Q: The target is a bacterial protein-tyrosine-phosphatase: MLFLCTGNYYRSRFAEAYFRHLASERGLEWDADSSGLRPDPRNLGNLSVHTALECRRLSIAVDARPARVTSASDFRAASHVVAVKESEHRPLMRELFPDWEARVEYWEVHDLDIATPERTLAHLRTEVERLVERLESDGTSTSHP

The starting minibinder is: GLSNISKEELKKLVKKAYELVEEGDYDEAKEVLREIARKIVGKGELDSPEAILETAEYLYDKIKKEVKDDEDFKHYGKYLKELMEALAEALKAQ

Predicted structure:
Amino acid sequence: MLFLCTGNYYRSRFAEAYFRHLASERGLEWDADSSGLRPDPRNLGNLSVHTALECRRLSIAVDARPARVTSASDFRAASHVVAVKESEHRPLMRELFPDWEARVEYWEVHDLDIATPERTLAHLRTEVERLVERLESDGTSTSHP
Amino acid sequence: GLSNISKEELKKLVKKAYELVEEGDYDEAKEVLREIARKIVGKGELDSPEAILETAEYLYDKIKKEVKDDEDFKHYGKYLKELMEALAEALKAQ
């Protein structure tokens, strides 16, 4: 499972952490990773305080690693790819990875420019939960990412 | 402008407050944020989530208005505001 946002700082990092947590709780053999289509090197620290604090609130682990730039090999390695906001990420996918644009699942989870962290993180929780439920119903005990 | 704090000093204090909030050391983070507020606006009462939010807005507005042609200084000001908003939300959840 690969989650994409622009920065790999906020939304995709939370989606990765929450998905990994729920997949483990449900006994699903899905791994998770995330990367960013255009990370900003001026971002403070390795991940957003909003992601760090929500993970602390939920008592889930999050990897404090630096943001990672999406590469073509990421798409070849992943069994499923989600970009968290179609209106933002489909144009970037068309520009940077046109061969993969139509092969990504798109959500519409807003960033800080439109939504509060509370609303964005609640929306991410809902979308990740629906994704885990879908994977659980499609194939229990499947060991593929 | 903001002659009472340099970019490097603001960056160091914001980074310190960020790490304290991330670790859950909210009282310590508030002390660092009070120091920043004192240096920029002369005082800072951060005793409630509402006071933190009001101060965050005021600090950012002052940095933005008084700092000419310094995008890095404005950038750390934006992170300061976002950090204070996140802290206020965490304190409401307690």

Where do they meet?

A: Binder helices 1, 2 and 4 cover the target's R42 to L47 loop and a helix carrying V49, H50, A52, L53 and R56, with target Y9 and L112 nearby. All structures and binding changes here are computed predictions, not measurements. Each design is built on and compared with the reference, the best so far.

Q: Is the interaction likely to be reinforced by E23->D + E89->F?

A: No, it is predicted to stay about the same. Position 23 loses its backbone hydrogen bond to target R56, while F89 replaces a like charge near target E118 with packing. The effects may cancel.

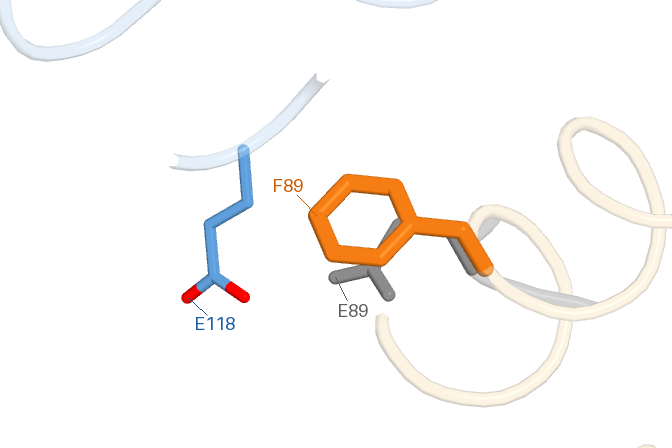
E89->F is shown beside target E118, with the old side chain gray, the new one orange and target residues blue. These views use one predicted model apiece and draw its polar contacts as dashes; some don't hold up in repeat predictions, and the text doesn't count them.

Q: Is the A86->R design worse at binding than the reference?

A: Yes, far worse in the prediction. A86, on helix 4, rests against target V49, and with arginine the binder cannot be placed reliably. A long, charged side chain probably fits this nonpolar spot poorly.

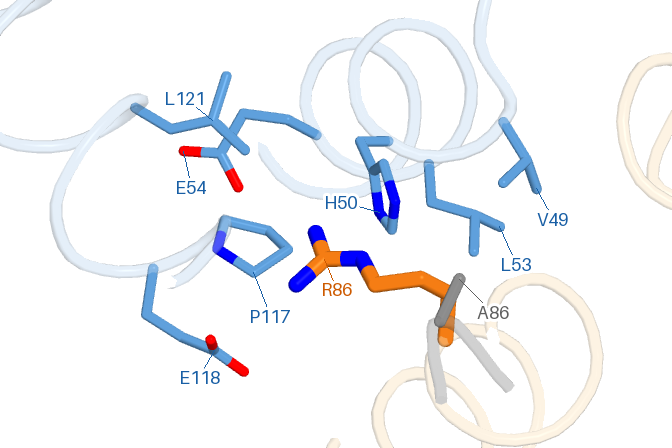
A86->R is shown with target V49, H50 and L53.

Q: Should E82->R + A86->E be avoided?

A: Yes, predicted binding drops sharply, leaving no dependable arrangement. E82 only grazes target V49, H50 and L112. Charge at 86 is again suspect, though neither mutation is isolated.

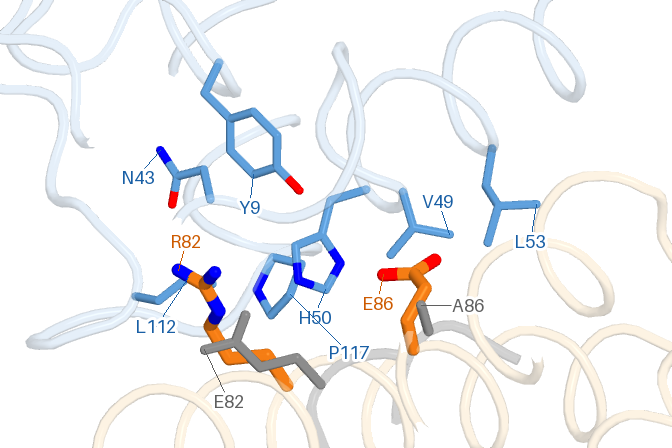
E82->R + A86->E is shown with target V49, H50, L53 and L112.

Q: If H75->I + L83->Y were made, would binding suffer?

A: Yes, it is expected to suffer badly, and the binder's placement becomes uncertain. In the reference, H75 hydrogen-bonds to the backbone of target R42 and L83 touches target V49. Isoleucine cannot make that bond, and tyrosine may crowd the interface.

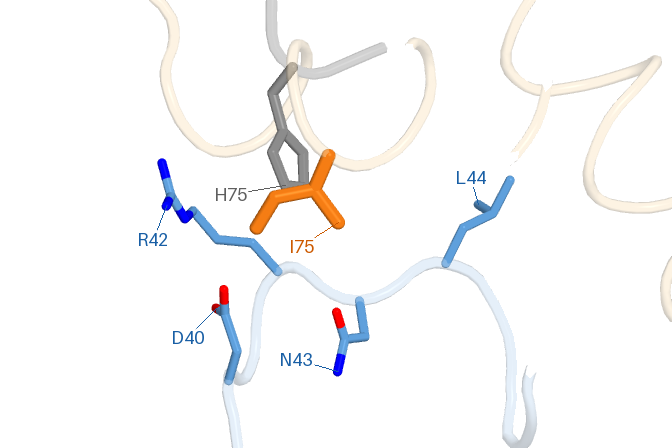
H75->I is overlaid on the earlier design's pose near target R42, N43 and L44.

Q: Is Y26->M + A90->L harmful or helpful?

A: Harmful, by the prediction. Y26, on helix 2, lies against target L53, which A90 just reaches. No trustworthy complex emerges, so the cause stays open.

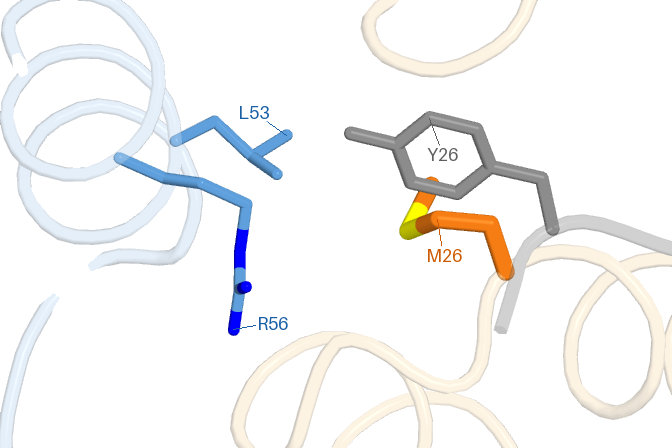
Y26->M is overlaid on the earlier design's pose near target L53 and R56.

Q: Is E23->K + A86->V worth synthesizing if my goal is tighter binding?

A: Yes, predicted binding is far better, and this becomes the reference. V86 reaches target H50 and L53 as well as V49, while K23 keeps the backbone bond to target R56. Binder K15, Y18 and Y26 gain contacts with target L44, G45 and R56 respectively, though binder V21 leaves target L53. Valine plausibly fills nonpolar space that alanine leaves empty, but the gain belongs to the pair.

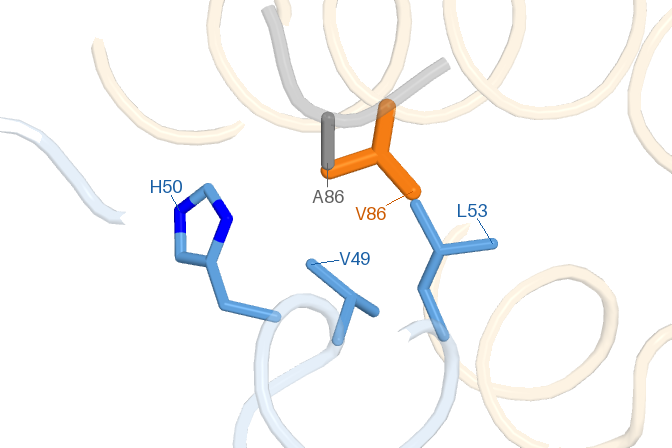
A86->V is shown with target V49, H50 and L53.

Q: Is E22->M likely to reinforce the interaction?

A: Yes, modelled binding improves, so M22 joins K23 and V86 in the reference. This helix 1 position trades a hydrogen bond to the target's L47 backbone for packing against L47, V49 and A52, keeping its backbone bond to target R56. A flexible, nonpolar side chain seems to suit that patch.

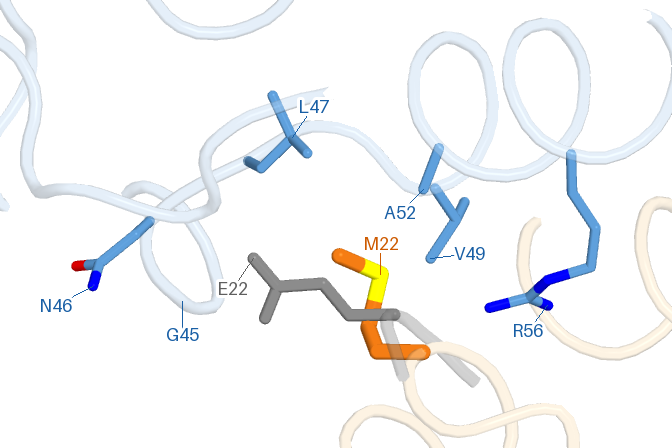
E22->M is shown with target L47, V49, A52 and R56.

Q: Does Y79->I + E82->A bind worse than that reference?

A: Yes, it is predicted to be far worse. Y79, on helix 4, packs against target N43 and L44 and hydrogen-bonds to both; isoleucine keeps only the L44 packing. Position 82 makes little contact either way, so losing tyrosine is the likelier cause.

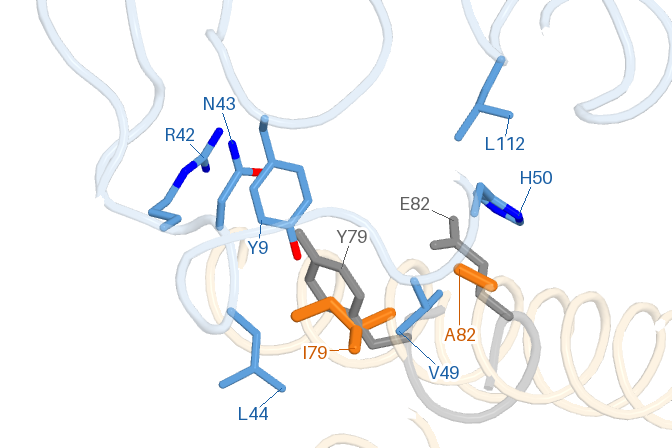
Y79->I + E82->A is shown with target N43, L44, V49 and H50.

Q: Should Y79->L on its own be avoided?

A: Yes, computed binding drops. Leucine also touches only target L44, suggesting that nonpolar bulk cannot replace the ring and hydroxyl.

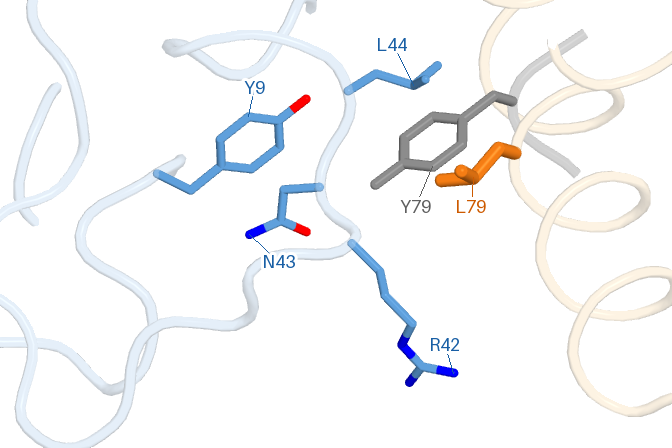
Y79->L is shown with target N43 and L44.

Q: Would binding suffer with Y79->F?

A: Yes, it is expected to. Phenylalanine lies against target Y9, R42, N43 and L44 but lacks the hydrogen bonds to N43 and the L44 backbone. The hydroxyl therefore appears to matter.

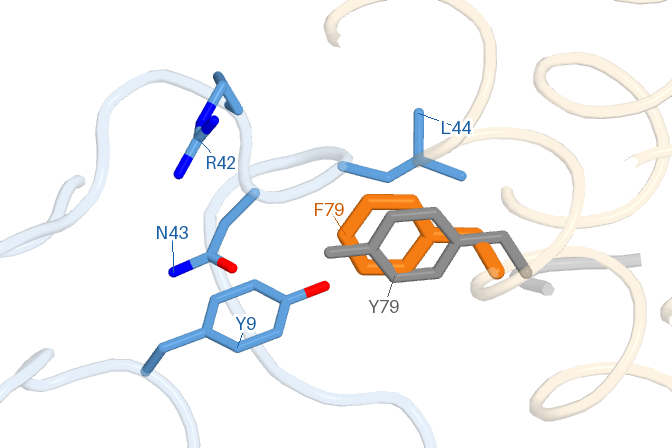
Y79->F is shown with target Y9, R42, N43 and L44.

Q: Does V14->W + H75->E help or harm?

A: It harms predicted binding. W14, on helix 1, adds packing against target L44 and G45, but E75 loses hold of target R42, and binder Y79 loses its bond to the target backbone. The added bulk apparently does not make up for these losses.

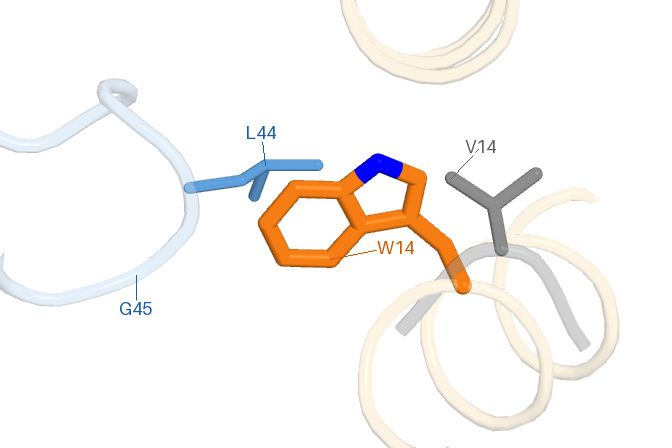
V14->W is shown with target L44 and G45.

Q: Is K15->V + Y18->V worth making for tighter binding?

A: No, it is predicted to bind far worse. On helix 1, K15 touches target L44, while Y18 covers target L44, G45 and V49 and hydrogen-bonds to the L47 backbone. Neither valine keeps a steady contact, probably for lack of reach.

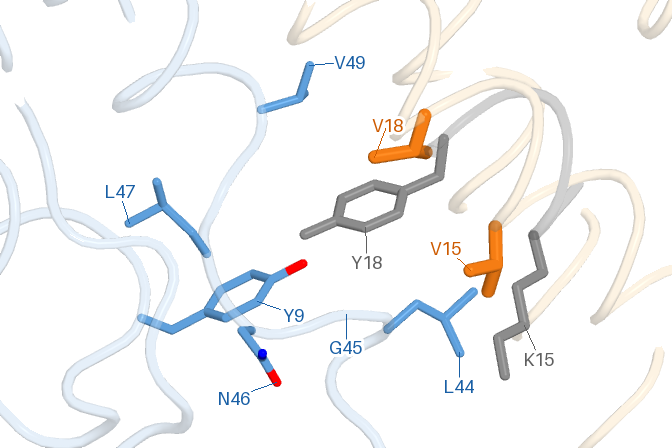
K15->V + Y18->V is shown with target L44, G45, L47 and V49.

Q: Is V14->S likely to strengthen the interaction?

A: No, the prediction has it greatly undermined. Both residues merely brush target L44, so direct contact does not explain this. Binder H75 and Y79 lose their bonds to the target backbone, hinting that a nonpolar residue at 14 helps position the helices.

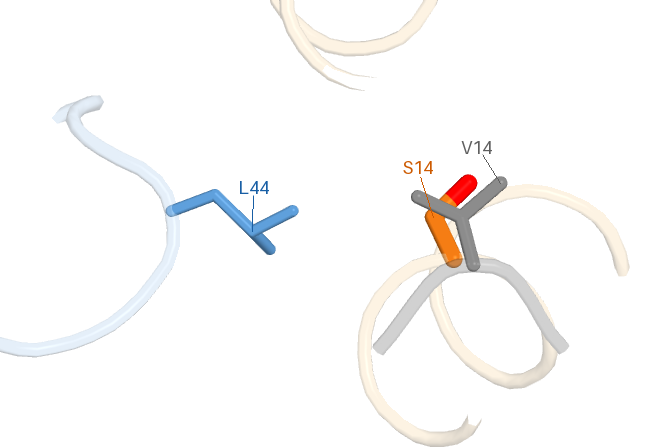
V14->S is shown with target L44.

Q: Is Y18->T + K23->E a weaker binder than the reference?

A: Yes, much weaker as modelled. T18 retains only target V49, losing the loop contacts. E23 makes a backbone bond to target R56, but binder V21 and Y26 lose their bonds to it.

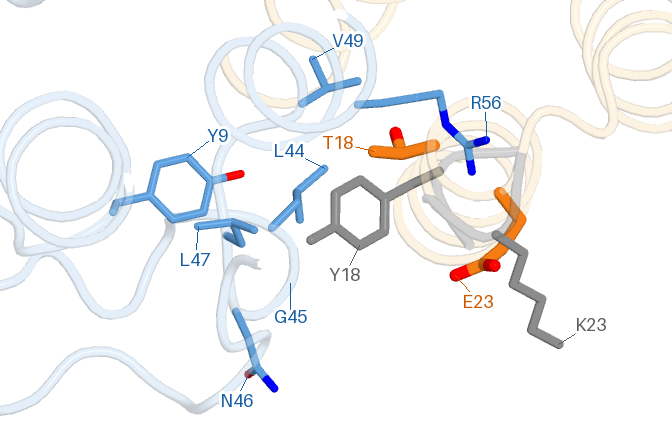
Y18->T + K23->E is shown with target L44, L47, V49 and R56.

Q: Should I avoid Y18->L alone?

A: Yes, predicted binding falls steeply. Leucine still meets target L44 and V49, but misses G45 and the L47 backbone bond, and binder V21 and Y26 again release target R56. Tyrosine's length and hydroxyl probably seat helix 1 on the target.

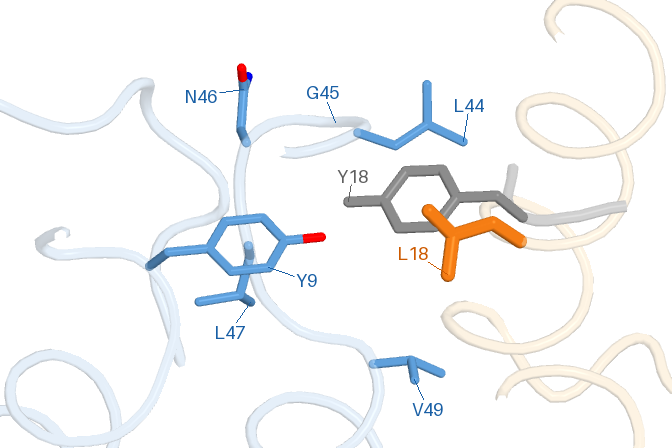
Y18->L is shown with target L44, G45, L47 and V49.

Q: If M22->E + Y79->S were made, would binding suffer?

A: Yes, severely, according to the prediction. E22 keeps the backbone bond to target R56 but gives up methionine's packing, and S79 seems too short to hold the target loop.

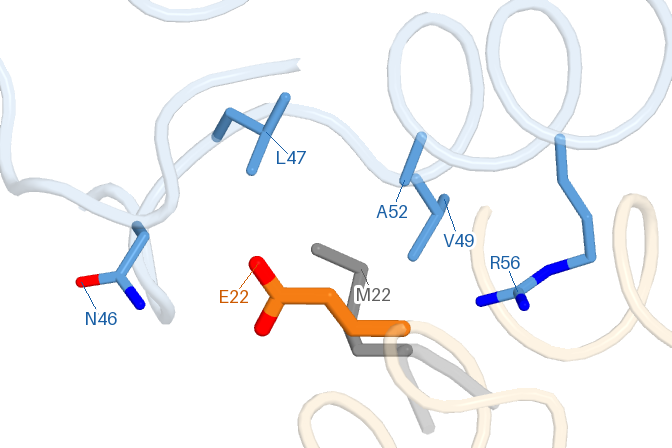
M22->E is shown with target L47, V49, A52 and R56.

Q: Is M22->K + Y79->A helpful or harmful?

A: Very harmful in the model, which finds no convincing placement. Lysine brings charge to a nonpolar patch and alanine removes the ring and hydroxyl; either could contribute.

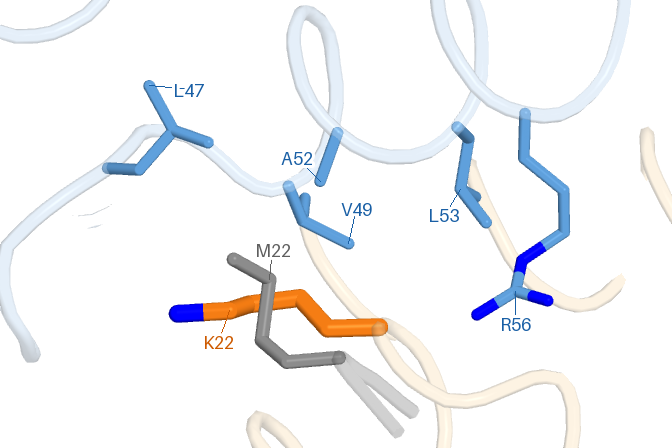
M22->K is shown with target L47, V49 and A52.

Q: Would Y26->D + V86->L be worth synthesizing?

A: No, it is expected to bind worse. D26 loses the hydrogen bond to target R56 despite its complementary charge, perhaps because it is too short. L86 contacts target V49, H50 and L53, and its own effect cannot be separated.

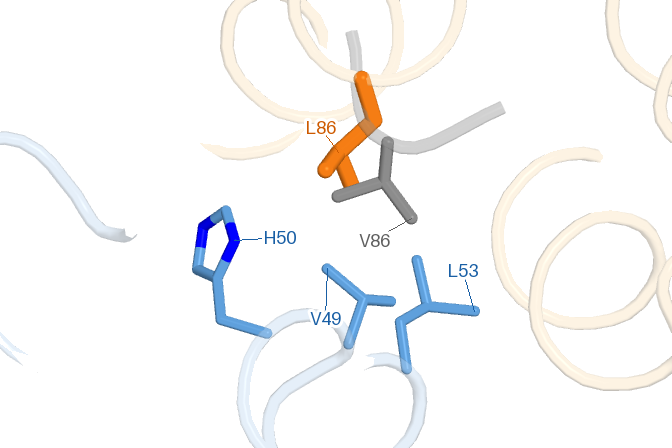
V86->L is shown with target V49, H50 and L53.

Q: Is the interaction likely to be reinforced by V14->I + E82->D?

A: No, predicted binding is about the same, and the reference stays. I14 packs against target L44 and D82 hydrogen-bonds to target H50. Meanwhile binder H75 and Y79 lose their earlier hydrogen bonds, though Y79 finds a new one to the target's R42 backbone. Gains and losses may balance.

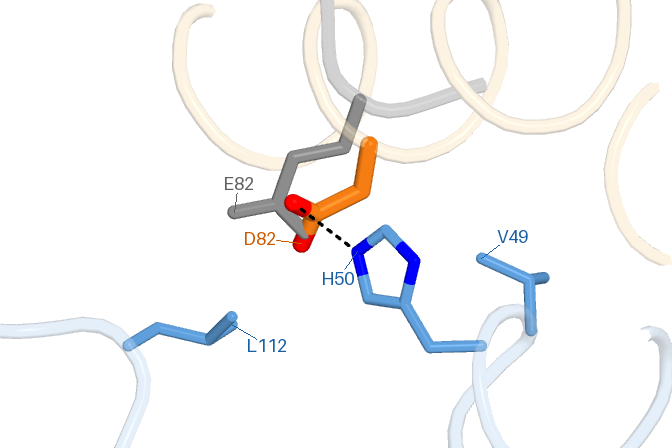
E82->D is shown with target V49, H50 and L112.

Q: Which design comes out best?

A: The one carrying E22->M + E23->K + A86->V, predicted to bind far better than the start and with a confidently modelled interface: GLSNISKEELKKLVKKAYELVMKGDYDEAKEVLREIARKIVGKGELDSPEAILETAEYLYDKIKKEVKDDEDFKHYGKYLKELMEVLAEALKAQ

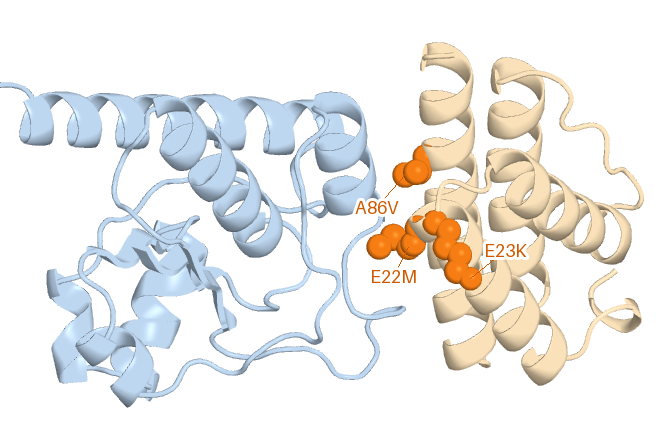
The final complex is shown with the target pale blue, the binder pale orange and side chains that differ from the start as orange spheres.

Q: What does this target want from a binder?

A: The predictions favor tyrosines at binder positions 18 and 79, each combining ring packing with hydrogen bonding to the target's loop. They favor moderately sized nonpolar side chains along its helix: methionine at 22 against target L47, V49 and A52, and valine at 86, assessed together with K23, against target V49 and L53. Around these, binder H75 holds target R42, binder K15 touches target L44, and binder Y26 and the backbone at 21 and 22 hold target R56.

They argue against replacing either key tyrosine, even with phenylalanine at 79, and against charge at 22 or 86. Position 14 makes little contact, yet the predictions disfavor serine there and support keeping a compact nonpolar residue such as valine.